# Fitting a nanobody to gluconokinase

Gluconokinase, the enzyme that phosphorylates gluconate, presents a chemically mixed site. A glycine-rich loop with a lysine lies near threonines and aspartates, flanked by nonpolar methionines and alanines. A binder must cover the greasy patches while replacing the water it strips from polar groups. All structures and binding effects described here are computed, not measured.

Target sequence: MSMAESQHPSDIGRDKHRDRQSRIVVMGVAGCGKTTIGEMIAARLGAEFRDGDALHPAANIAKMSAGIPLNDDDRWPWLETIGEALGSADGTLIIGCSALKRAYRDHIRKSAGGDVTFIHLVGTRDLITTRMAQRTGHFMPLSLLDSQFASLEPPASDETAIAIDIVKSQSEIVDEAVNALKGQDR

Starting nanobody: QVQLQESGGGLVQAGGSLRLSCAASGRTSSILSMGWFRQAPGKEREFVATVIVSSPITVYADFVKGRFTLSRDNAKNMVYLQMNSLKPEDTAVYYCGALALYPWGDDSDLKFYWGQGTQVTVSS

In silico complex, binder last:
């Protein structure tokens, strides 16, 4: 195998920093495909995928288990846990998390102790509604989706982010994400 | 999906004991917590106790005051509520509840699953 394919300009013939430090969040509104797309990207990269909802600290799980809704003060420790998981990972880690607001993404980056690439799965309300209507056994309240679009602050040009339109097929979305991630590595 | 089935309710004299059981089936690997709520006539459902699957933490409502003990059997996907020193105000329908990851299209979300409830009646 040739190591010359790494194209590391500072090391002419040296490997670039290993993908083990890549920190990735797949983000977007409900129904955009965070879990399925995140898992497919991870499989292509030989990386781990984790659902951000599974990373709630015990205090949040306890509160939700007692029937008490979370508020923003509860979200900060959760977002911190997500960031810490990204920062401590022994290789590339991909976490699915809506991460709709700039402040949430900034908190994840701070807690990760380094750059985090946000892959924004971009879809229109109509597209997401149509796709969800086609899937058996699921109904998405339009008021929930409208609330998430109203909350969405798309990543700004100064953020490390990749926007991918979900109008295309899942395999095309994953190809685009993987290609963009490898371009960043340059 | 997650299905929950309660058992063990009944009629008991004040000061007595009952043991409630809840069995989970279906997508049990998605469960983050399992526990109990209760609802007395004319009142809102209230939290009793839960155990968090990822850690050895059990959480009790304040009114329990050491009278109830939640335990679990991971191999059987069961939780048990041992209720001692029962009082008439403990009379309620007791519901097993589980917080779990729920697949939702190409995403997932958190959802609370409920059993059908089991009646506990404590006579004075």
């Amino acid at each position: 195998m040739s190591m010359a394919e790494s194209q590391h300009p500072s090391d002419i013939g040296r490997d670039k920093h290993r993908d083990r430090q890549s920190r990735i969040v797949v983000m977007g509104v409900a129904g955009c495909g965070k879990t399925t797309i995140g898992e497919m990207i991870a499989a292509r990269l030989g990386a781990e995928f984790r659902d951000g909802d599974a990373l709630h600290p015990a205090a949040n799980i306890a509160k939700m288990s007692a029937g008490i809704p979370l508020n923003d003060d509860d979200r900060w420790p959760w977002l911190e846990t997500i960031g810490e998981a990204l920062g401590s990972a022994d290789g590339t880690l991909i976490i699915g998390c809506s991460a709709l607001k700039r402040a949430y993404r900034d908190h994840i980056r701070k807690s990760a102790g380094g750059d985090v690439t946000f892959i924004h799965l971009v879809g229109t309300r109509d597209l997401i509604t149509t796709r969800m209507a086609q899937r058996t056994g699921h109904f998405m309240p339009l008021s929930l989706l409208d609330s998430q679009f109203a909350s969405l602050e798309p990543p700004a040009s100064d953020e490390t982010a990749i926007a991918i339109d979900i109008v295309k097929s899942q395999s095309e979305i994953v190809d685009e994400a993987v290609n963009a991630l490898k371009g960043q590595d340059r | 999906q997650v299905q929950l089935q309660e058992s063990g309710g009944g009629l008991v004299q004040a000061g007595g004991s009952l043991r409630l059981s809840c069995a989970a089936s279906g997508r049990t690997s998605s469960i983050l917590s399992m526990g109990w709520f209760r609802q007395a006539p004319g009142k809102e459902r209230e939290f009793v106790a839960t155990v968090i699957v990822s850690s050895p933490i059990t959480v009790y409502a304040d009114f329990v005051k050491g009278r109830f003990t939640l335990s679990r059997d991971n191999a059987k996907n069961m939780v048990y509520l041992q209720m001692n020193s029962l009082k008439p105000e403990d009379t309620a329908v007791y519901y097993c509840g589980a917080l779990a990851l729920y697949p939702w299209g190409d995403d997932s979300d958190l959802k609370f699953y409920w059993g059908q409830g089991t009646q506990v009646t404590v006579s004075s």

Numbering is sequential along each chain, not by antibody convention. Initially, binder residues 106 to 108, in the CDR3 loop, run along target G31 to T36, with binder W104 beside target M132. Binder S33, F37, F47, T50, I52, L99, L110 and F112 cover the target helix from A58 to A66. Each mutant is built on and compared with the best design so far, called the template.

## 1. L99G/G105I

Introducing L99G/G105I is predicted to lower binding sharply. In the template, L99 rests against target M64, and G105 grazes target M132, R135 and H138. The mutant cannot be placed reliably, so its contacts are unknown. Lost nonpolar contact at 99 or crowding at 105 could be responsible.

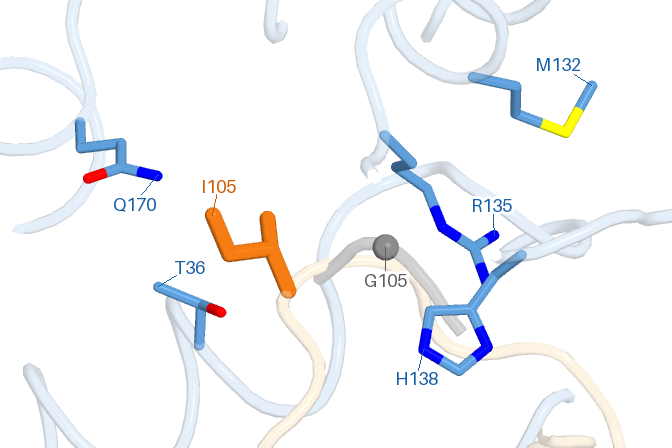
Binder G105I is shown with the old side chain gray, the new one orange, and target T36, M132, R135, H138 and Q170 blue. The close-ups each come from a single predicted structure, whose polar contacts are dashed; some don't hold up in repeat predictions, and the text doesn't count them.

## 2. S55W/D106E

The S55W/D106E mutant's predicted grip is looser than the template's. W55 settles against target A58, which serine only brushed. E106 still touches target R135, but loses aspartate's salt bridge to it, the backbone hydrogen bond to target T35 and the side-chain bond to target T36. The longer acid may displace the loop, though neither change is tested alone.

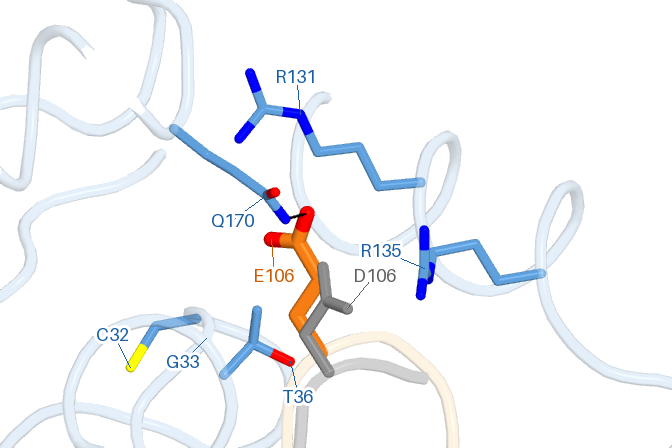
Binder D106E is shown with target G33, T36, R135 and Q170.

## 3. D106G

The binder carrying D106G outperforms the template in predicted binding. Glycine gives up the salt bridge to target R135 and the side-chain hydrogen bonds to target T36 and Q170, yet keeps the backbone bonds to target T35 and T36. The backbone therefore seems to be what matters here, and glycine may let it settle with less strain. D106G is carried forward.

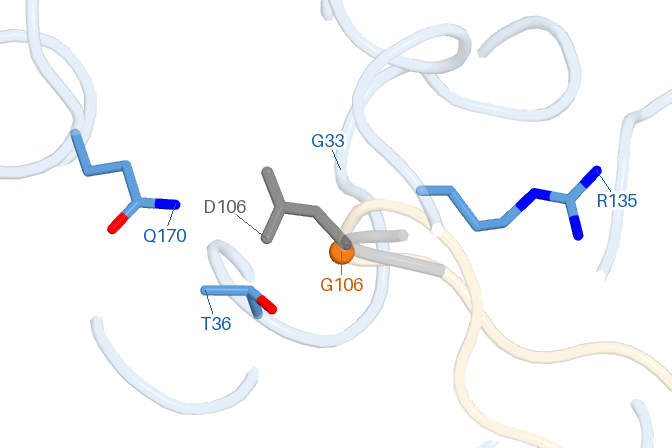
Binder D106G is shown with target G33, T36, R135 and Q170.

## 4. W104R/S108T

For W104R/S108T, computed affinity is higher than the template's. R104 stays against target M132 but lacks tryptophan's contacts with target R135 and M140. T108 keeps serine's hydrogen bonds to target T35 and D51, adds a side-chain bond to T35 and sits closely against D51. Threonine retains the hydroxyl while adding a methyl, which plausibly improves the fit, but the credit cannot be divided. Both changes join the template.

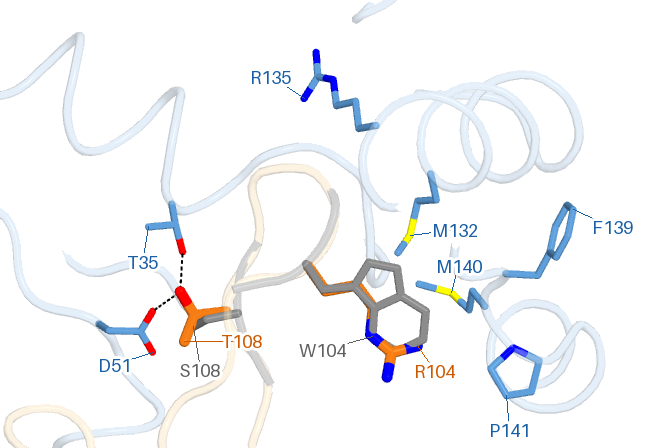
Binder W104R/S108T is shown with target T35, D51, M132, R135 and M140.

## 5. L101R/R104K/F112Y

Introducing L101R/R104K/F112Y is expected to weaken binding greatly. R101 trades leucine's contacts with target D53 and A54 for contact with target D51, without forming a salt bridge. K104 still meets target M132, and Y112 reaches target M64 as well as S65. A partly buried, unpaired charge at 101 is one possible cost, though any of the changes could contribute.

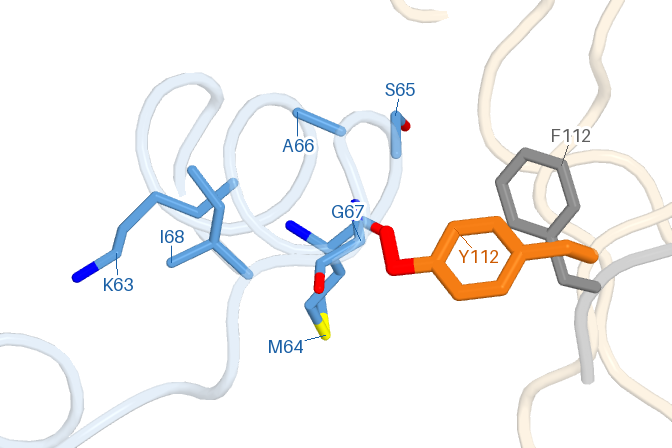
Binder F112Y is shown with target K63 through I68.

## 6. L32R

The L32R mutant's modelled grip is far looser than the template's. Leucine lightly touches target D53 and I61, whereas arginine forms a salt bridge with target E39 and the nanobody docks differently. An attractive new charge pair can thus accompany a poorer complex overall.

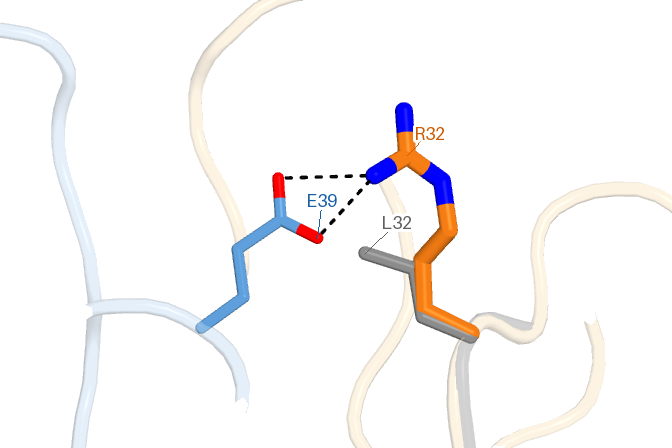
Binder L32R is shown with target E39, the template superimposed on the mutant's pose.

## 7. G105F/D109I

The binder carrying G105F/D109I roughly matches the template in predicted binding. F105 lies against target M132, R135 and H138, where glycine made only glancing contacts. I109 removes a negative charge near target D53 and scarcely touches it. Both changes may be neutral, or a gain may cancel a loss. The template stays as it is.

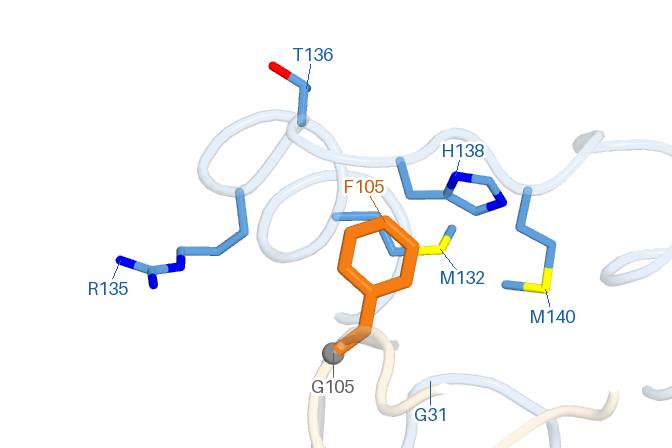
Binder G105F is shown with target M132, R135, T136 and H138.

## 8. P103Y/D109I/F112H

For P103Y/D109I/F112H, predicted affinity is higher than the template's. Proline had no lasting target contact, while Y103 leans on target T35 and hydrogen-bonds to target T36, a suitable role for a ring bearing a hydroxyl. I109 again removes the like charge beside target D53, and H112 keeps phenylalanine's contact with target S65. New contacts and reduced repulsion could both help, but neither is isolated. All three changes enter the template.

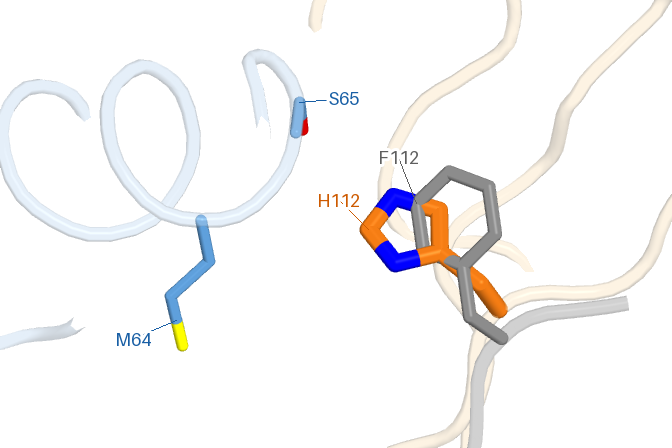
Binder F112H is shown with target M64 and S65.

## 9. S33H/S54G/D107A

Introducing S33H/S54G/D107A is predicted to reduce binding severely. In the template, D107 hydrogen-bonds to the backbone of target G31, G33 and K34 and pairs with that lysine's charge, much as a phosphate would. Binder S33 hydrogen-bonds to target S65, and S54 skims target I61. No dependable docking emerges for the mutant. Losing the carboxylate is the leading suspect, although a bulky histidine at 33 could also hurt.

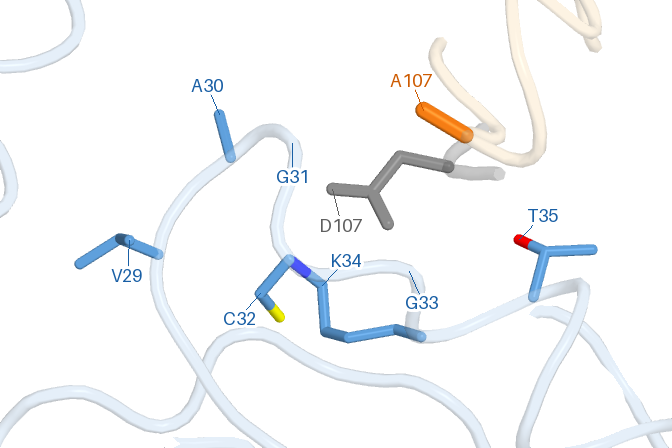
Binder D107A is shown with target V29 through T35, the mutant superimposed on the template's pose.

## 10. K111E

The K111E mutant's computed grip is looser than the template's. Neither side chain touches the target consistently, so direct contacts do not explain this. Elsewhere, binder L32, L101 and G106 lose contacts with target A54, D51 and K34 respectively, while D107 gains a bond to target C32. The charge reversal may shift the loop indirectly.

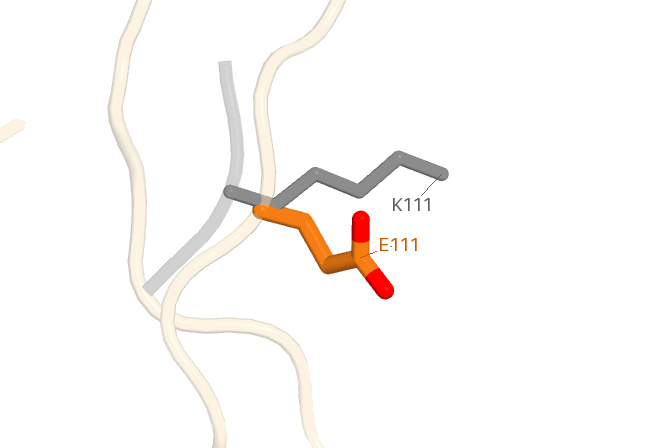
Binder K111E is shown with no target residue near enough to draw.

## 11. G105W/G106T/L110W

The binder carrying G105W/G106T/L110W falls far short of the template in predicted binding. W105 reaches target R131 and R135, and W110 extends leucine's footprint to target H56, I61 and L70. T106 gains a bond to target G31 but loses glycine's backbone bonds to target K34 and T36. Binder Y103 and T108 also lose hydrogen bonds. The added bulk seems to buy surface contact at the expense of polar fit.

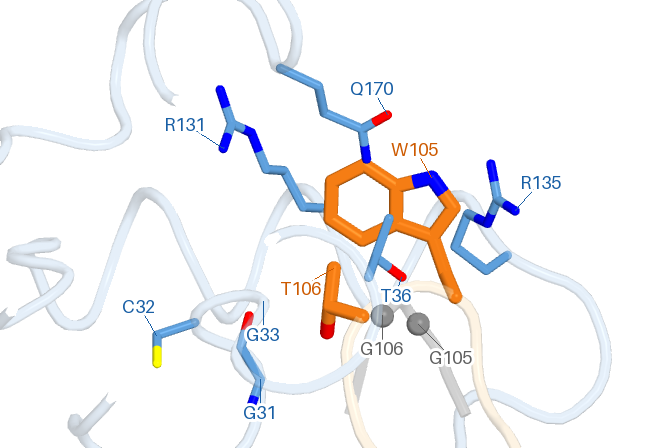
Binder G105W/G106T is shown with target G31, G33, T36, R131 and R135.

## 12. L32K/G105D/L110P

For L32K/G105D/L110P, expected affinity is much lower than the template's. Beforehand, L32 touches target A54, L110 touches target D53 and M64, and G105 lies near target G31 and M132. The mutant's placement is too uncertain to give contacts. Lost leucine surface, new charges and proline's backbone restriction are all possible causes.

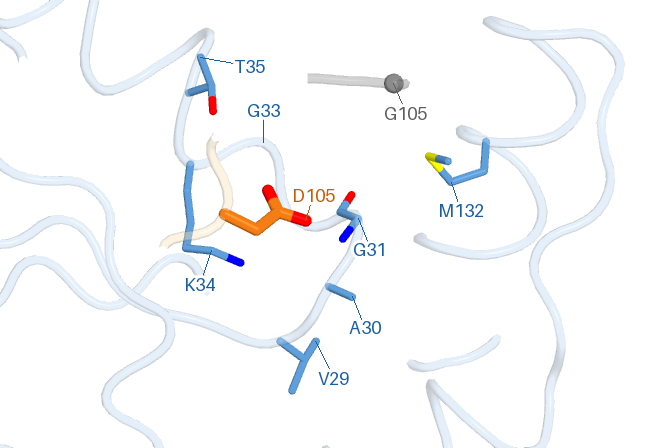
Binder G105D is shown with target G31, G33, K34 and M132, the mutant superimposed on the template's pose.

## 13. G105V

Introducing G105V is predicted to lower binding. Valine presses against target M132 and R135, which glycine only grazed, but binder Y103 loses its hydrogen bond to target T36 and L101 leaves target A54. This isolated change suggests that a branched side chain at 105 nudges neighboring residues out of place.

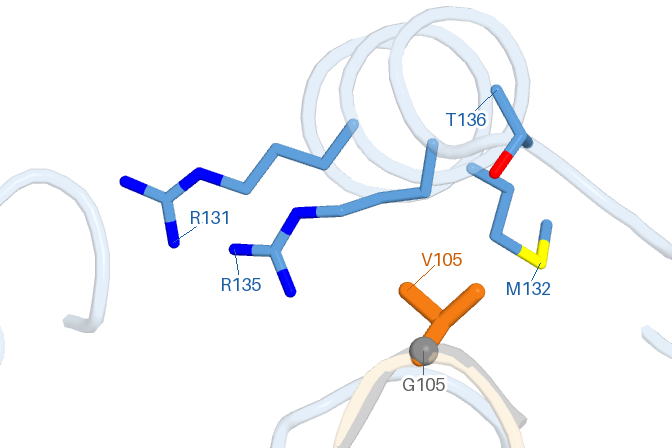
Binder G105V is shown with target R131, M132, R135 and T136.

## 14. L32R/G105F

The L32R/G105F mutant's modelled grip is looser than the template's. Position 32 moves from target A54 to I61, and F105 makes firmer contact than glycine with target R135. Binder L101 and L110 lose contact with target D51 and D53 respectively. L32R was unfavorable alone on an earlier template, so it may account for the decline.

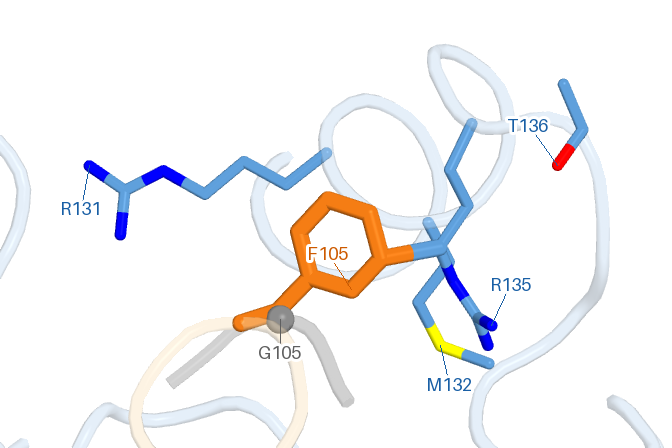
Binder G105F is shown with target R131, M132, R135 and T136.

## 15. S54I/S55D

The binder carrying S54I/S55D is about level with the template in predicted binding. Like serine, I54 only skims target I61, and D55 brushes target A58 where serine had no stable contact. These rim positions probably remain exposed enough to tolerate different chemistry. Neither change is kept.

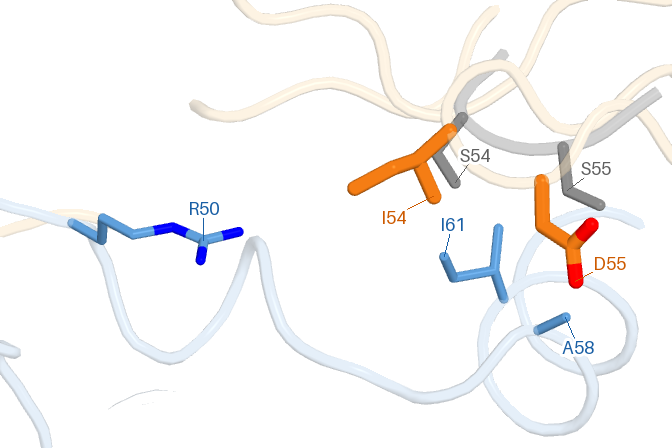
Binder S54I/S55D is shown with target R50, A58 and I61.

## 16. G105F/K111E

For G105F/K111E, computed affinity is lower than the template's. F105 replaces glycine's light touches with closer contact against target M132, R135 and H138, while position 111 stays clear of the target. Binder L32 and L101 lose contact with target A54 and D51, as with K111E alone, so the charge reversal may be explanation enough.

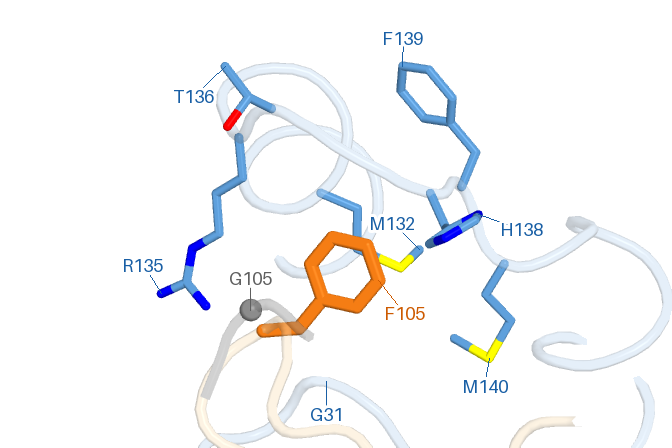
Binder G105F is shown with target M132, R135, H138 and M140.

## What this target wants

The best design is mutant 8, which carries P103Y/W104R/D106G/S108T/D109I/F112H relative to the start. It is predicted to bind far better than the starting nanobody, with a confidently modelled interface.

Final sequence: QVQLQESGGGLVQAGGSLRLSCAASGRTSSILSMGWFRQAPGKEREFVATVIVSSPITVYADFVKGRFTLSRDNAKNMVYLQMNSLKPEDTAVYYCGALALYYRGGDTILKHYWGQGTQVTVSS

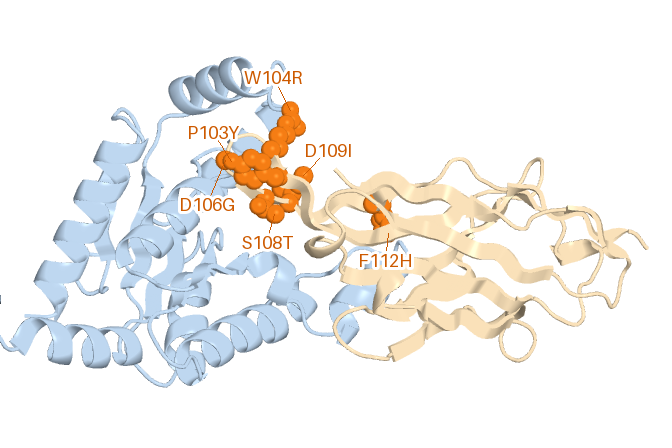
The whole final complex shows the target in pale blue, the binder in pale orange and the changed side chains as orange spheres.

The predictions favor a CDR3 that fits closely along target G31 to T36. Glycine at binder 106, the only improvement shown in isolation, supplies backbone hydrogen bonds, while aspartate at 107 meets the target backbone and K34. Hydroxyl-bearing Y103 and T108 engage target T35, T36 and D51. They arrive in combination with other changes, as do R104, which ends up against target T136, and uncharged I109 near target D53.

The favored design also keeps a largely nonpolar second surface. Binder F37, F47, I52, L99 and L110 cover the target helix, L32 and L101 meet target A54, and polar S33, T50 and H112 surround target S65. Binder positions 54 and 55 appear tolerant.

The predictions argue against arginine at binder 32, glutamate at 111 and valine at 105, where no mutant replacing glycine improves on its template. Less directly, they discourage removing D107, enlarging residue 106 or replacing the leucines at 99, 101 and 110. At this site, they favor preserving the loop's hydrogen-bond geometry over adding bulk or salt bridges.